The target is a cyclophilin-like domain-containing protein from Coriobacteriia, possibly a single domain of it. Its site spans several strands and the neighbouring loops, mixing aromatic side chains with charged groups and exposed backbone.

Target sequence: MASQVVLTVGGRAFSATLEDNAATRALTAMLPMTVTMSELNGNEKYCYLESSLPARAERVGSIQAGDIMLFGSDCLVVFYQSFSTGYSYTRLGHIDDAAGLADAVGSGDVEASWQLA

The binder is a nanobody (VHH) of 123 residues, with this starting sequence: QLQLQESGPGLVKPSETLSLTCTVSGGSISNRGYLWSWIRQPPGKGLEWIGHITGSRSTDYNPSLENRVTISVDTSKNQFSLKLSSVTAADTAVYYCARGQHGGSYVLDFDYRGQGTLVTVSS

A model of the two together, with the target as the first chain:
Amino acid sequence: MASQVVLTVGGRAFSATLEDNAATRALTAMLPMTVTMSELNGNEKYCYLESSLPARAERVGSIQAGDIMLFGSDCLVVFYQSFSTGYSYTRLGHIDDAAGLADAVGSGDVEASWQLA
Amino acid sequence: QLQLQESGPGLVKPSETLSLTCTVSGGSISNRGYLWSWIRQPPGKGLEWIGHITGSRSTDYNPSLENRVTISVDTSKNQFSLKLSSVTAADTAVYYCARGQHGGSYVLDFDYRGQGTLVTVSS
């Protein structure tokens, strides 16, 4: 059964639906958490988790704004733009409605609160 | 500041394994946030991404090569290595090691690259 989480960033709350897999079960065990998420490439915010998650990376081909992914085994990524990618990720989930996400995260580092719904 | 240097045999026989090592100085290979990559440039062609390894030992490889590629780290020597098995003349290229940040879209985006080493596959 997929879990719901709430990402609060830029003073705005975004509901996200997580996949039901080993990585997301380990991630939800770490919640609630407040982390600084760093900017990369004008399309993603990321943070390195304190512990590795059980990753099962795959070629995803393309990213949609609102996608939540694990890069490697310990890098949590929220994408706020859509684009094609050559990298592999473990799919974690997706923000249900990504409208306004890019504005909320802004152009620099941002504090993000993650909690179970 | 950060320096990368490729080393290994410049000549490899067909069907054998190409083996290269990249020595990193001025930085630690174990630092998270960086990708330690191998790329190559065959004669007269563009750069081709071979694969990378993270400081956390996660690997990803070009799908066209993944059956033949292993990238590994030796943290005690601050080195990472490439093994490419079952080589043919098509594997003749200048090989580079490189550092990048974890990426969203482009596997050839590096902030540091070695000088390159020519590996020729010839009987």
């Amino acid at each position: 059964m997929a879990s719901q989480v709430v990402l609060t960033v830029g003073g705005r709350a975004f509901s996200a639906t997580l996949e039901d897999n080993a990585a997301t079960r380990a991630l939800t065990a770490m919640l609630p958490m407040t982390v600084t998420m760093s900017e990369l490439n004008g399309n993603e915010k990321y943070c390195y988790l304190e512990s590795s998650l059980p990753a099962r990376a795959e070629r995803v081909g393309s990213i949609q704004a609102g996608d939540i992914m694990l890069f490697g085994s310990d890098c949590l990524v929220v994408f706020y733009q859509s684009f094609s990618t050559g990298y592999s990720y473990t799919r974690l989930g997706h923000i249900d409605d990504a409208a306004g996400l890019a504005d909320a995260v802004g152009s620099g580092d941002v504090e993000a609160s993650w909690q179970l719904a | 500041q950060l320096q990368l240097q490729e080393s290994g045999p410049g000549l490899v026989k067909p069907s054998e394994t190409l083996s290269l090592t990249c020595t990193v100085s001025g930085g630690s290979i174990s630092n998270r946030g960086y990708l330690w990559s191998w790329i190559r440039q065959p004669p007269g062609k563009g750069l081709e991404w071979i694969g990378h390894i993270t400081g956390s030992r996660s690997t990803d490889y070009n799908p066209s090569l993944e059956n033949r590629v292993t990238i590994s780290v030796d943290t005690s020597k601050n080195q990472f290595s490439l093994k490419l098995s079952s080589v043919t003349a098509a594997d003749t290229a200048v090989y580079y090691c490189a550092r990048g940040q974890h990426g969203g879209s482009y596997v050839l985006d590096f902030d540091y690259r070695g000088q390159g080493t020519l590996v020729t596959v010839s009987s």

All structures and binding outcomes here are computed rather than measured. Numbering runs sequentially along each chain and follows no antibody scheme.

At the start, the binder's CDR1 meets target Y48, L49, F71, D74 and Y87. CDR2 reaches target R59, G72 to D74, Y87 and S88, while CDR3 covers the area around target L40 and Y46 and the loop from F83 to Y87. Each trial is compared with the parent sequence, meaning the best design so far.

Q: In trial 1, do H102->M and S105->F together leave the binder's affinity intact?

A: No, predicted affinity drops. In the parent sequence, H102 of CDR3 rests against target L40, Y46, F71 and C75 and hydrogen-bonds to Y48, while binder S105 touches target F83. The variant cannot be placed reliably on the target, so its contacts are unknown, and neither replacement can be blamed alone. Both are discarded.

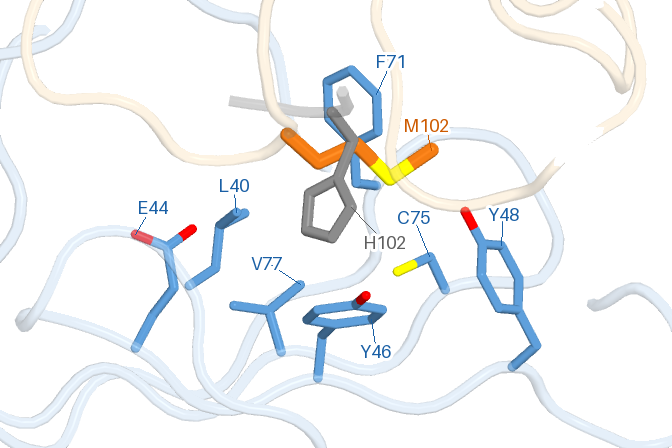
Binder H102->M is shown with the old side chain in gray, the new one in orange, and target L40, E44, Y46, Y48, F71, C75 and V77 in blue. The close-ups each come from a single predicted structure, whose polar contacts are dashed; a bond that most other predictions lack is treated as absent in the text.

Q: Would you expect S58->D, in trial 2, to loosen the binder's hold?

A: No, the modelled hold becomes far tighter. S58 in CDR2 lies against target G72 and hydrogen-bonds to the backbone of S73. Aspartate keeps both contacts and adds packing and a side-chain hydrogen bond with target S73. A carboxylate is a good acceptor for a serine hydroxyl, which probably outweighs the like charge of nearby target D74. D58 joins the parent sequence.

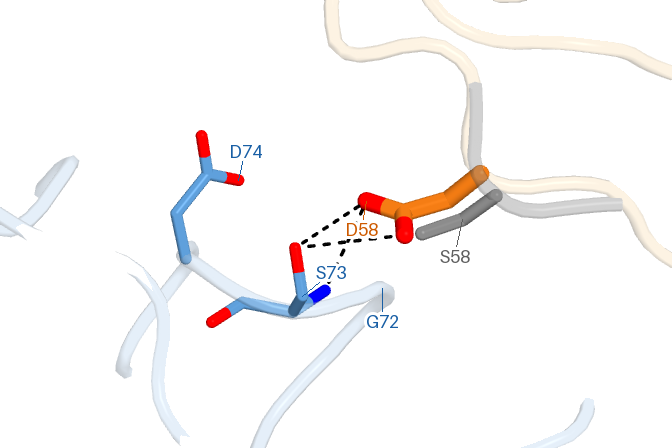
Binder S58->D is shown with target G72, S73 and D74.

Q: Does R32->F, in trial 3, sacrifice binding strength?

A: Yes, a great deal of predicted strength is lost. R32 in CDR1 lies along target Y48, hydrogen-bonds to the backbone of L49 and forms a salt bridge with D74. Phenylalanine can supply neither polar interaction, a plausible cause, although the variant yields no trustworthy bound structure to check. R32 stays.

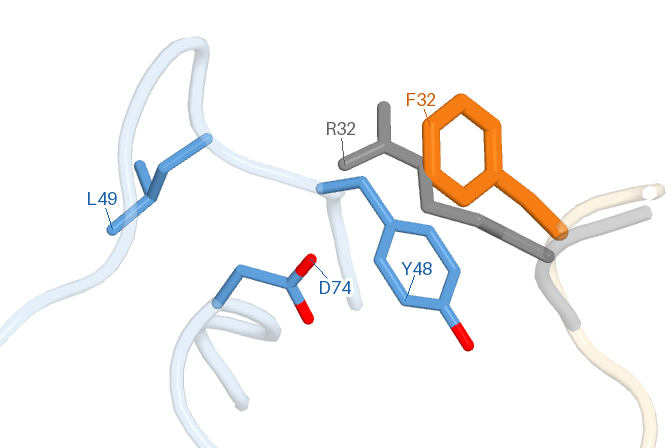
Binder R32->F is shown with target Y48, L49 and D74.

Q: Might the R32->L variant of trial 4 bind more poorly?

A: Yes, much poorer binding is expected. Leucine only grazes target D74 and loses arginine's contacts with Y48 and L49. A short, uncharged side chain seems unable to span these partners, and the parent sequence is unchanged.

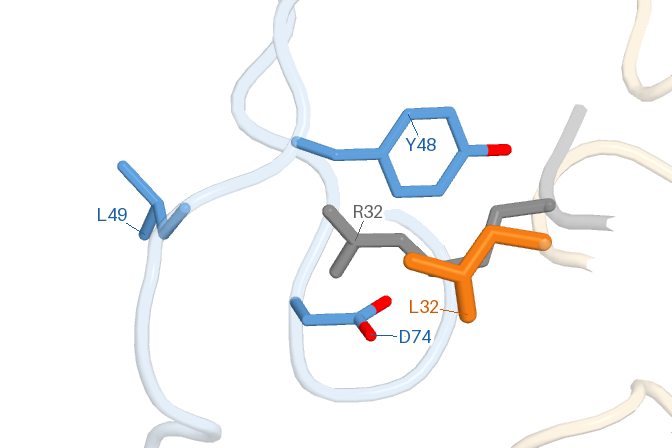
Binder R32->L appears beside target Y48, L49 and D74.

Q: Trial 5 combines H102->A with S105->M. Does that hurt binding?

A: Yes, predicted binding suffers badly. In the current parent sequence, H102 sits against target L40, Y46, F71 and C75 and hydrogen-bonds to E44, while binder S105 contacts target F83. Alanine would probably leave the histidine's space unfilled, but with paired replacements and no dependable model of the complex, the cause is uncertain. Neither is kept.

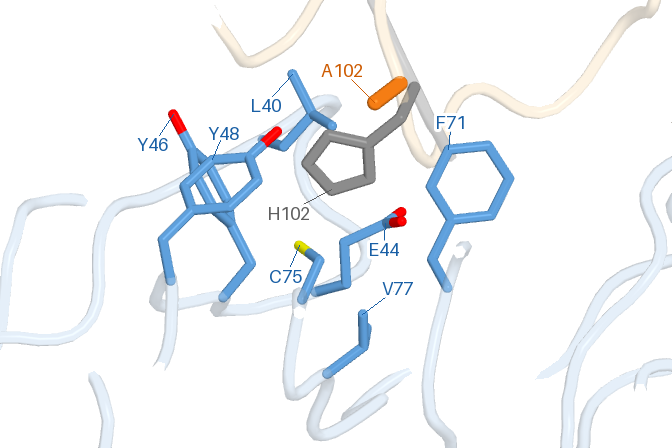
Binder H102->A is shown among target L40, E44, Y46, Y48, F71, C75 and V77.

Q: Gain, loss or no change from L35->I in trial 6?

A: A predicted gain. At this CDR1 position, both leucine and isoleucine press against target F71 and Y87. Elsewhere, binder G104 loses its backbone hydrogen bond to target E44, and binder S105 its packing with target F83. Isoleucine's branching may fit the rings better, but the contacts do not explain the gain. I35 is carried forward.

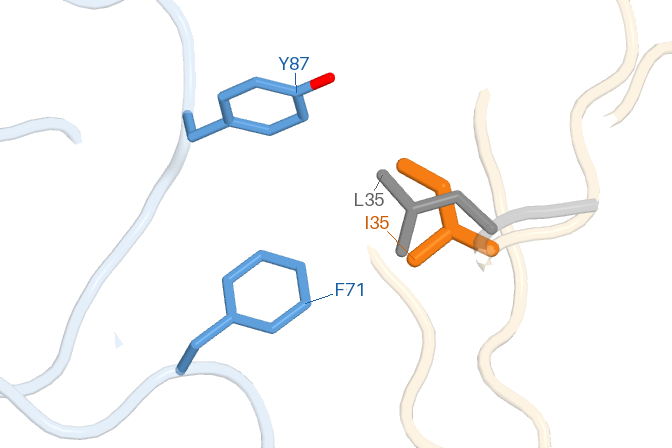
Binder L35->I is shown with target F71 and Y87.

Q: In trial 7, is affinity intact after G33->I and H102->M?

A: No, computed affinity falls sharply. G33 in CDR1 hardly reaches target Y48, whereas isoleucine packs against Y46 and Y48 and bonds to Y48 through its backbone. Binder M102 keeps the histidine's packing and adds target C75 and a backbone hydrogen bond to N41, but loses the bond to E44. Hydrogen bonds from binder R32 to target L49 and from binder S56 to target D74 also disappear. Extra packing apparently fails to repay these polar losses, and the pair is dropped.

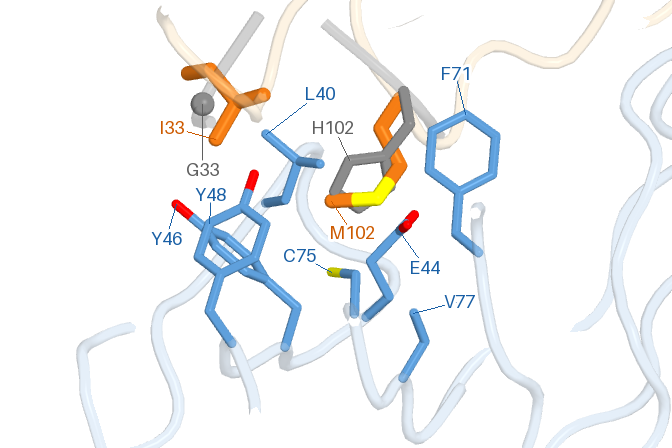
Binder H102->M and G33->I are shown with target L40, E44, Y46, Y48, F71, C75 and V77.

Q: Would you expect S105->A, in trial 8, to loosen the hold?

A: No, the predicted hold is about the same. S105 in CDR3 now makes a backbone-to-backbone hydrogen bond with target G86, and alanine makes it too. The hydroxyl therefore seems dispensable. With no clear gain, the parent sequence keeps serine.

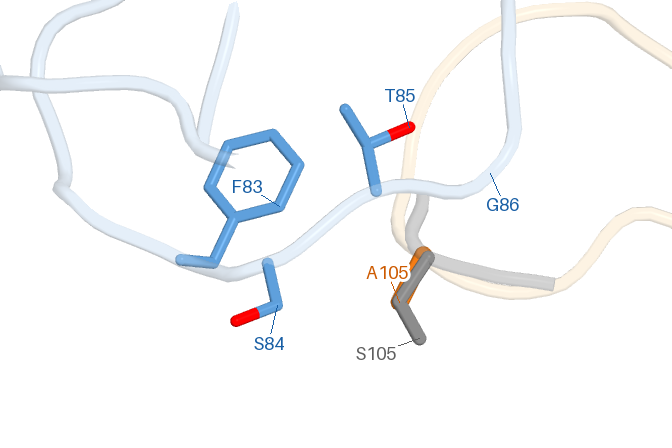
Binder S105->A appears beside target F83, S84, T85 and G86.

Q: Does R32->M, in trial 9, cost binding strength?

A: Yes, modelled strength declines. Methionine still lies against target Y48, but the hydrogen bonds to Y48 and L49 and the salt bridge with D74 are gone. A long, flexible side chain appears to do only part of arginine's job, so R32 remains.

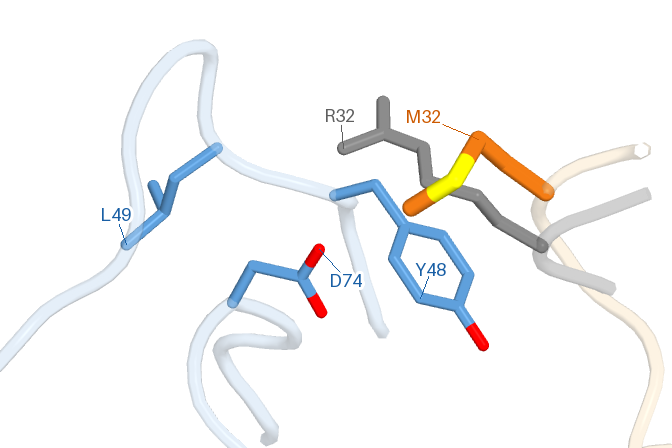
Binder R32->M is shown with target Y48, L49 and D74.

Q: Might the trial 10 variant, with G33->D and V107->P, bind more poorly?

A: Yes, poorer binding is expected. Binder D33 gains a hydrogen bond to target Y46, while binder R32 loses its bond to the backbone of target L49. In CDR3, proline covers target G86 and Y87 as valine does. The lost bond or proline's restricted backbone could be responsible, and the trial cannot separate them. Both replacements are set aside.

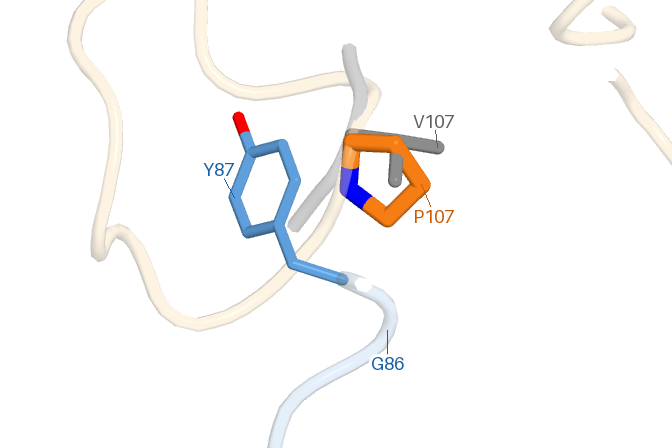
Binder V107->P is shown with target G86 and Y87.

Q: Trial 11 makes V107->Y alone. Does it hurt binding?

A: Yes, predicted binding suffers. Tyrosine retains valine's packing against target G86 and Y87 and adds hydrogen bonds to R59 and the G86 backbone. These contacts do not account for the loss, which shows that a variant can gain interactions and still rank lower. V107 stays.

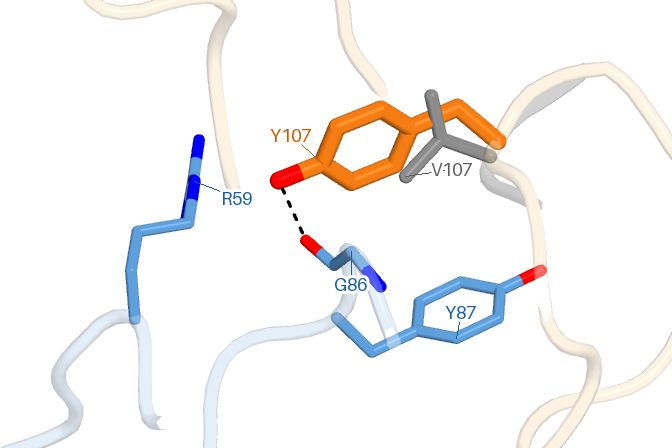
Binder V107->Y appears with target R59, G86 and Y87.

Q: Gain, loss or no change from Y61->E with Y106->V in trial 12?

A: A predicted loss. Position 61 in CDR2 keeps its backbone hydrogen bond to target R59, and glutamate forms no salt bridge there. Position 106 in CDR3 only brushes target Y87 with either side chain. The contacts leave the loss unexplained, and the parent sequence stands.

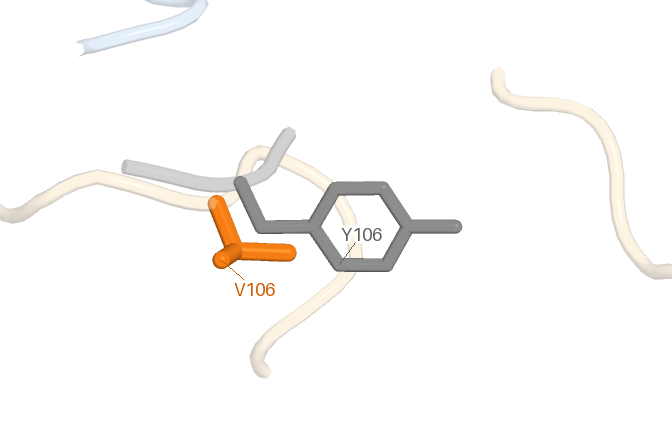
Binder Y106->V is shown with no target residue close enough to be drawn.

Q: In trial 13, do G33->E and Y106->T leave affinity intact?

A: Predicted affinity actually increases. Where glycine scarcely meets target Y48, binder E33 both packs against and hydrogen-bonds to target Y46. Binder T106 turns a glancing contact with target Y87 into a backbone hydrogen bond. Glutamate's length may allow packing that aspartate lacks, but either replacement could supply the gain. Both enter the parent sequence.

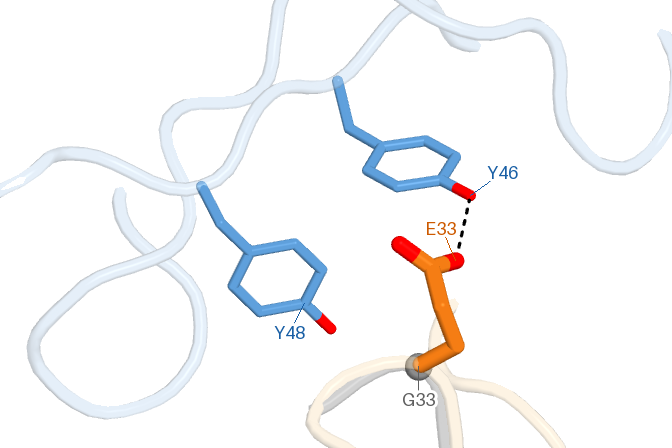
Binder G33->E is shown with target Y46 and Y48.

Q: Would you expect R32->K with S56->D, in trial 14, to loosen the hold?

A: Yes, the modelled hold loosens greatly. Lysine preserves the contacts with target Y48 and the salt bridge with D74 but misses the L49 backbone. In CDR2, D56 trades serine's hydrogen bond to target D74 for a like charge beside it. Binder E33 also loses target Y46 and binder H52 loses target F71, though binder G103 gains a backbone bond to target N41. Repulsion and the missing arginine may both contribute. Neither replacement is kept.

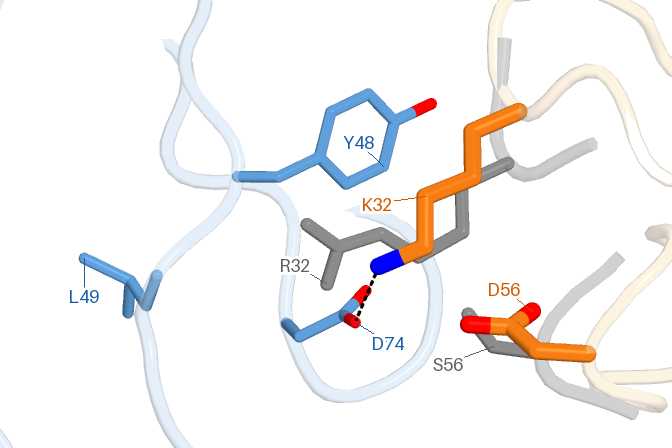
Binder R32->K and S56->D are shown with target Y48, L49 and D74.

Q: Does H102->M by itself, in trial 15, sacrifice binding strength?

A: Yes, predicted strength falls steeply. Methionine contacts target L40, Y46 and F71 as histidine does, and adds C75, but the hydrogen bond to E44 is lost. Binder H52 and T54 also come off target F71, and binder Q101 loses its backbone bond to target Y87. Histidine's flat, polar ring probably both anchors CDR3 and helps seat the surrounding interface. H102 is retained.

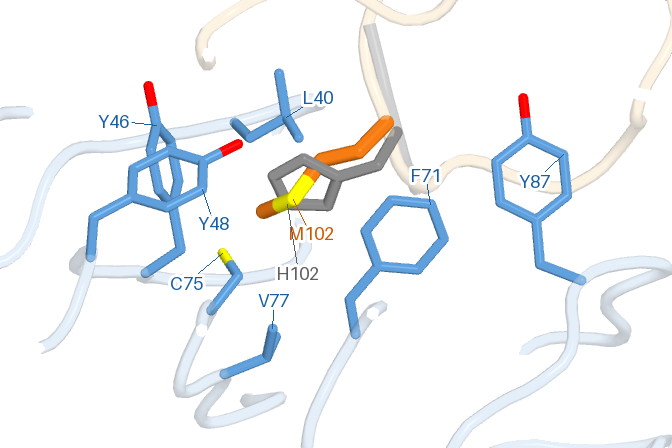
Binder H102->M is shown among target L40, Y46, Y48, F71, C75, V77 and Y87.

Q: Gain, loss or no change from G103->M in trial 16?

A: A large predicted loss. G103 in CDR3 sits just within reach of target N41, E44, Y87 and Y89. Methionine packs against target Y87, but binder T54 loses target F71 and binder Q101 loses its backbone bond to target Y87. A bulky side chain here may push the loop out of place. Glycine stays.

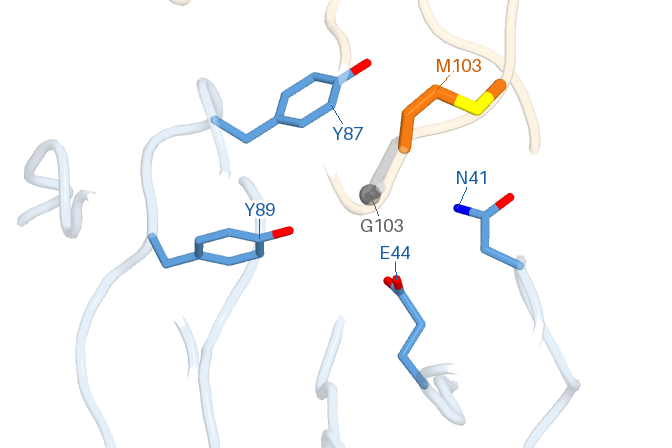
Binder G103->M appears with target N41, E44, Y87 and Y89.

The best design overall is the trial 13 variant, which carries G33->E, L35->I, S58->D and Y106->T. It is predicted to bind far better than the start, and its interface is modelled with confidence.

Final sequence: QLQLQESGPGLVKPSETLSLTCTVSGGSISNREYIWSWIRQPPGKGLEWIGHITGSRDTDYNPSLENRVTISVDTSKNQFSLKLSSVTAADTAVYYCARGQHGGSTVLDFDYRGQGTLVTVSS

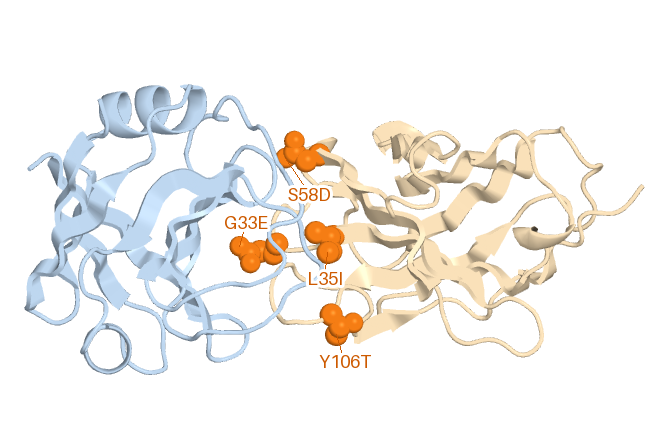
The whole final complex is shown with the target in pale blue, the binder in pale orange and the side chains that differ from the start as orange spheres.

Against this target, the predictions favor two binder anchors that combine packing with polar bonds: R32, spanning target Y48, L49 and D74, and H102, resting on target L40, Y46 and F71 while bonding to E44. They also favor aspartate at binder position 58 beside target S73, and isoleucine at 35 against target F71 and Y87. Binder E33 and T106, facing target Y46 and Y87 respectively, are supported only as a pair. Much of CDR3 holds the target's T85 to Y87 loop through backbone bonds, and compact residues appear to suit it: glycine at 103, serine or alanine at 105, and valine at 107.

The predictions disfavor hydrophobic substitutes for either anchor and added bulk at binder positions 103 and 107. An acid at binder position 56, next to target D74, is also suspect, although it is never tested alone.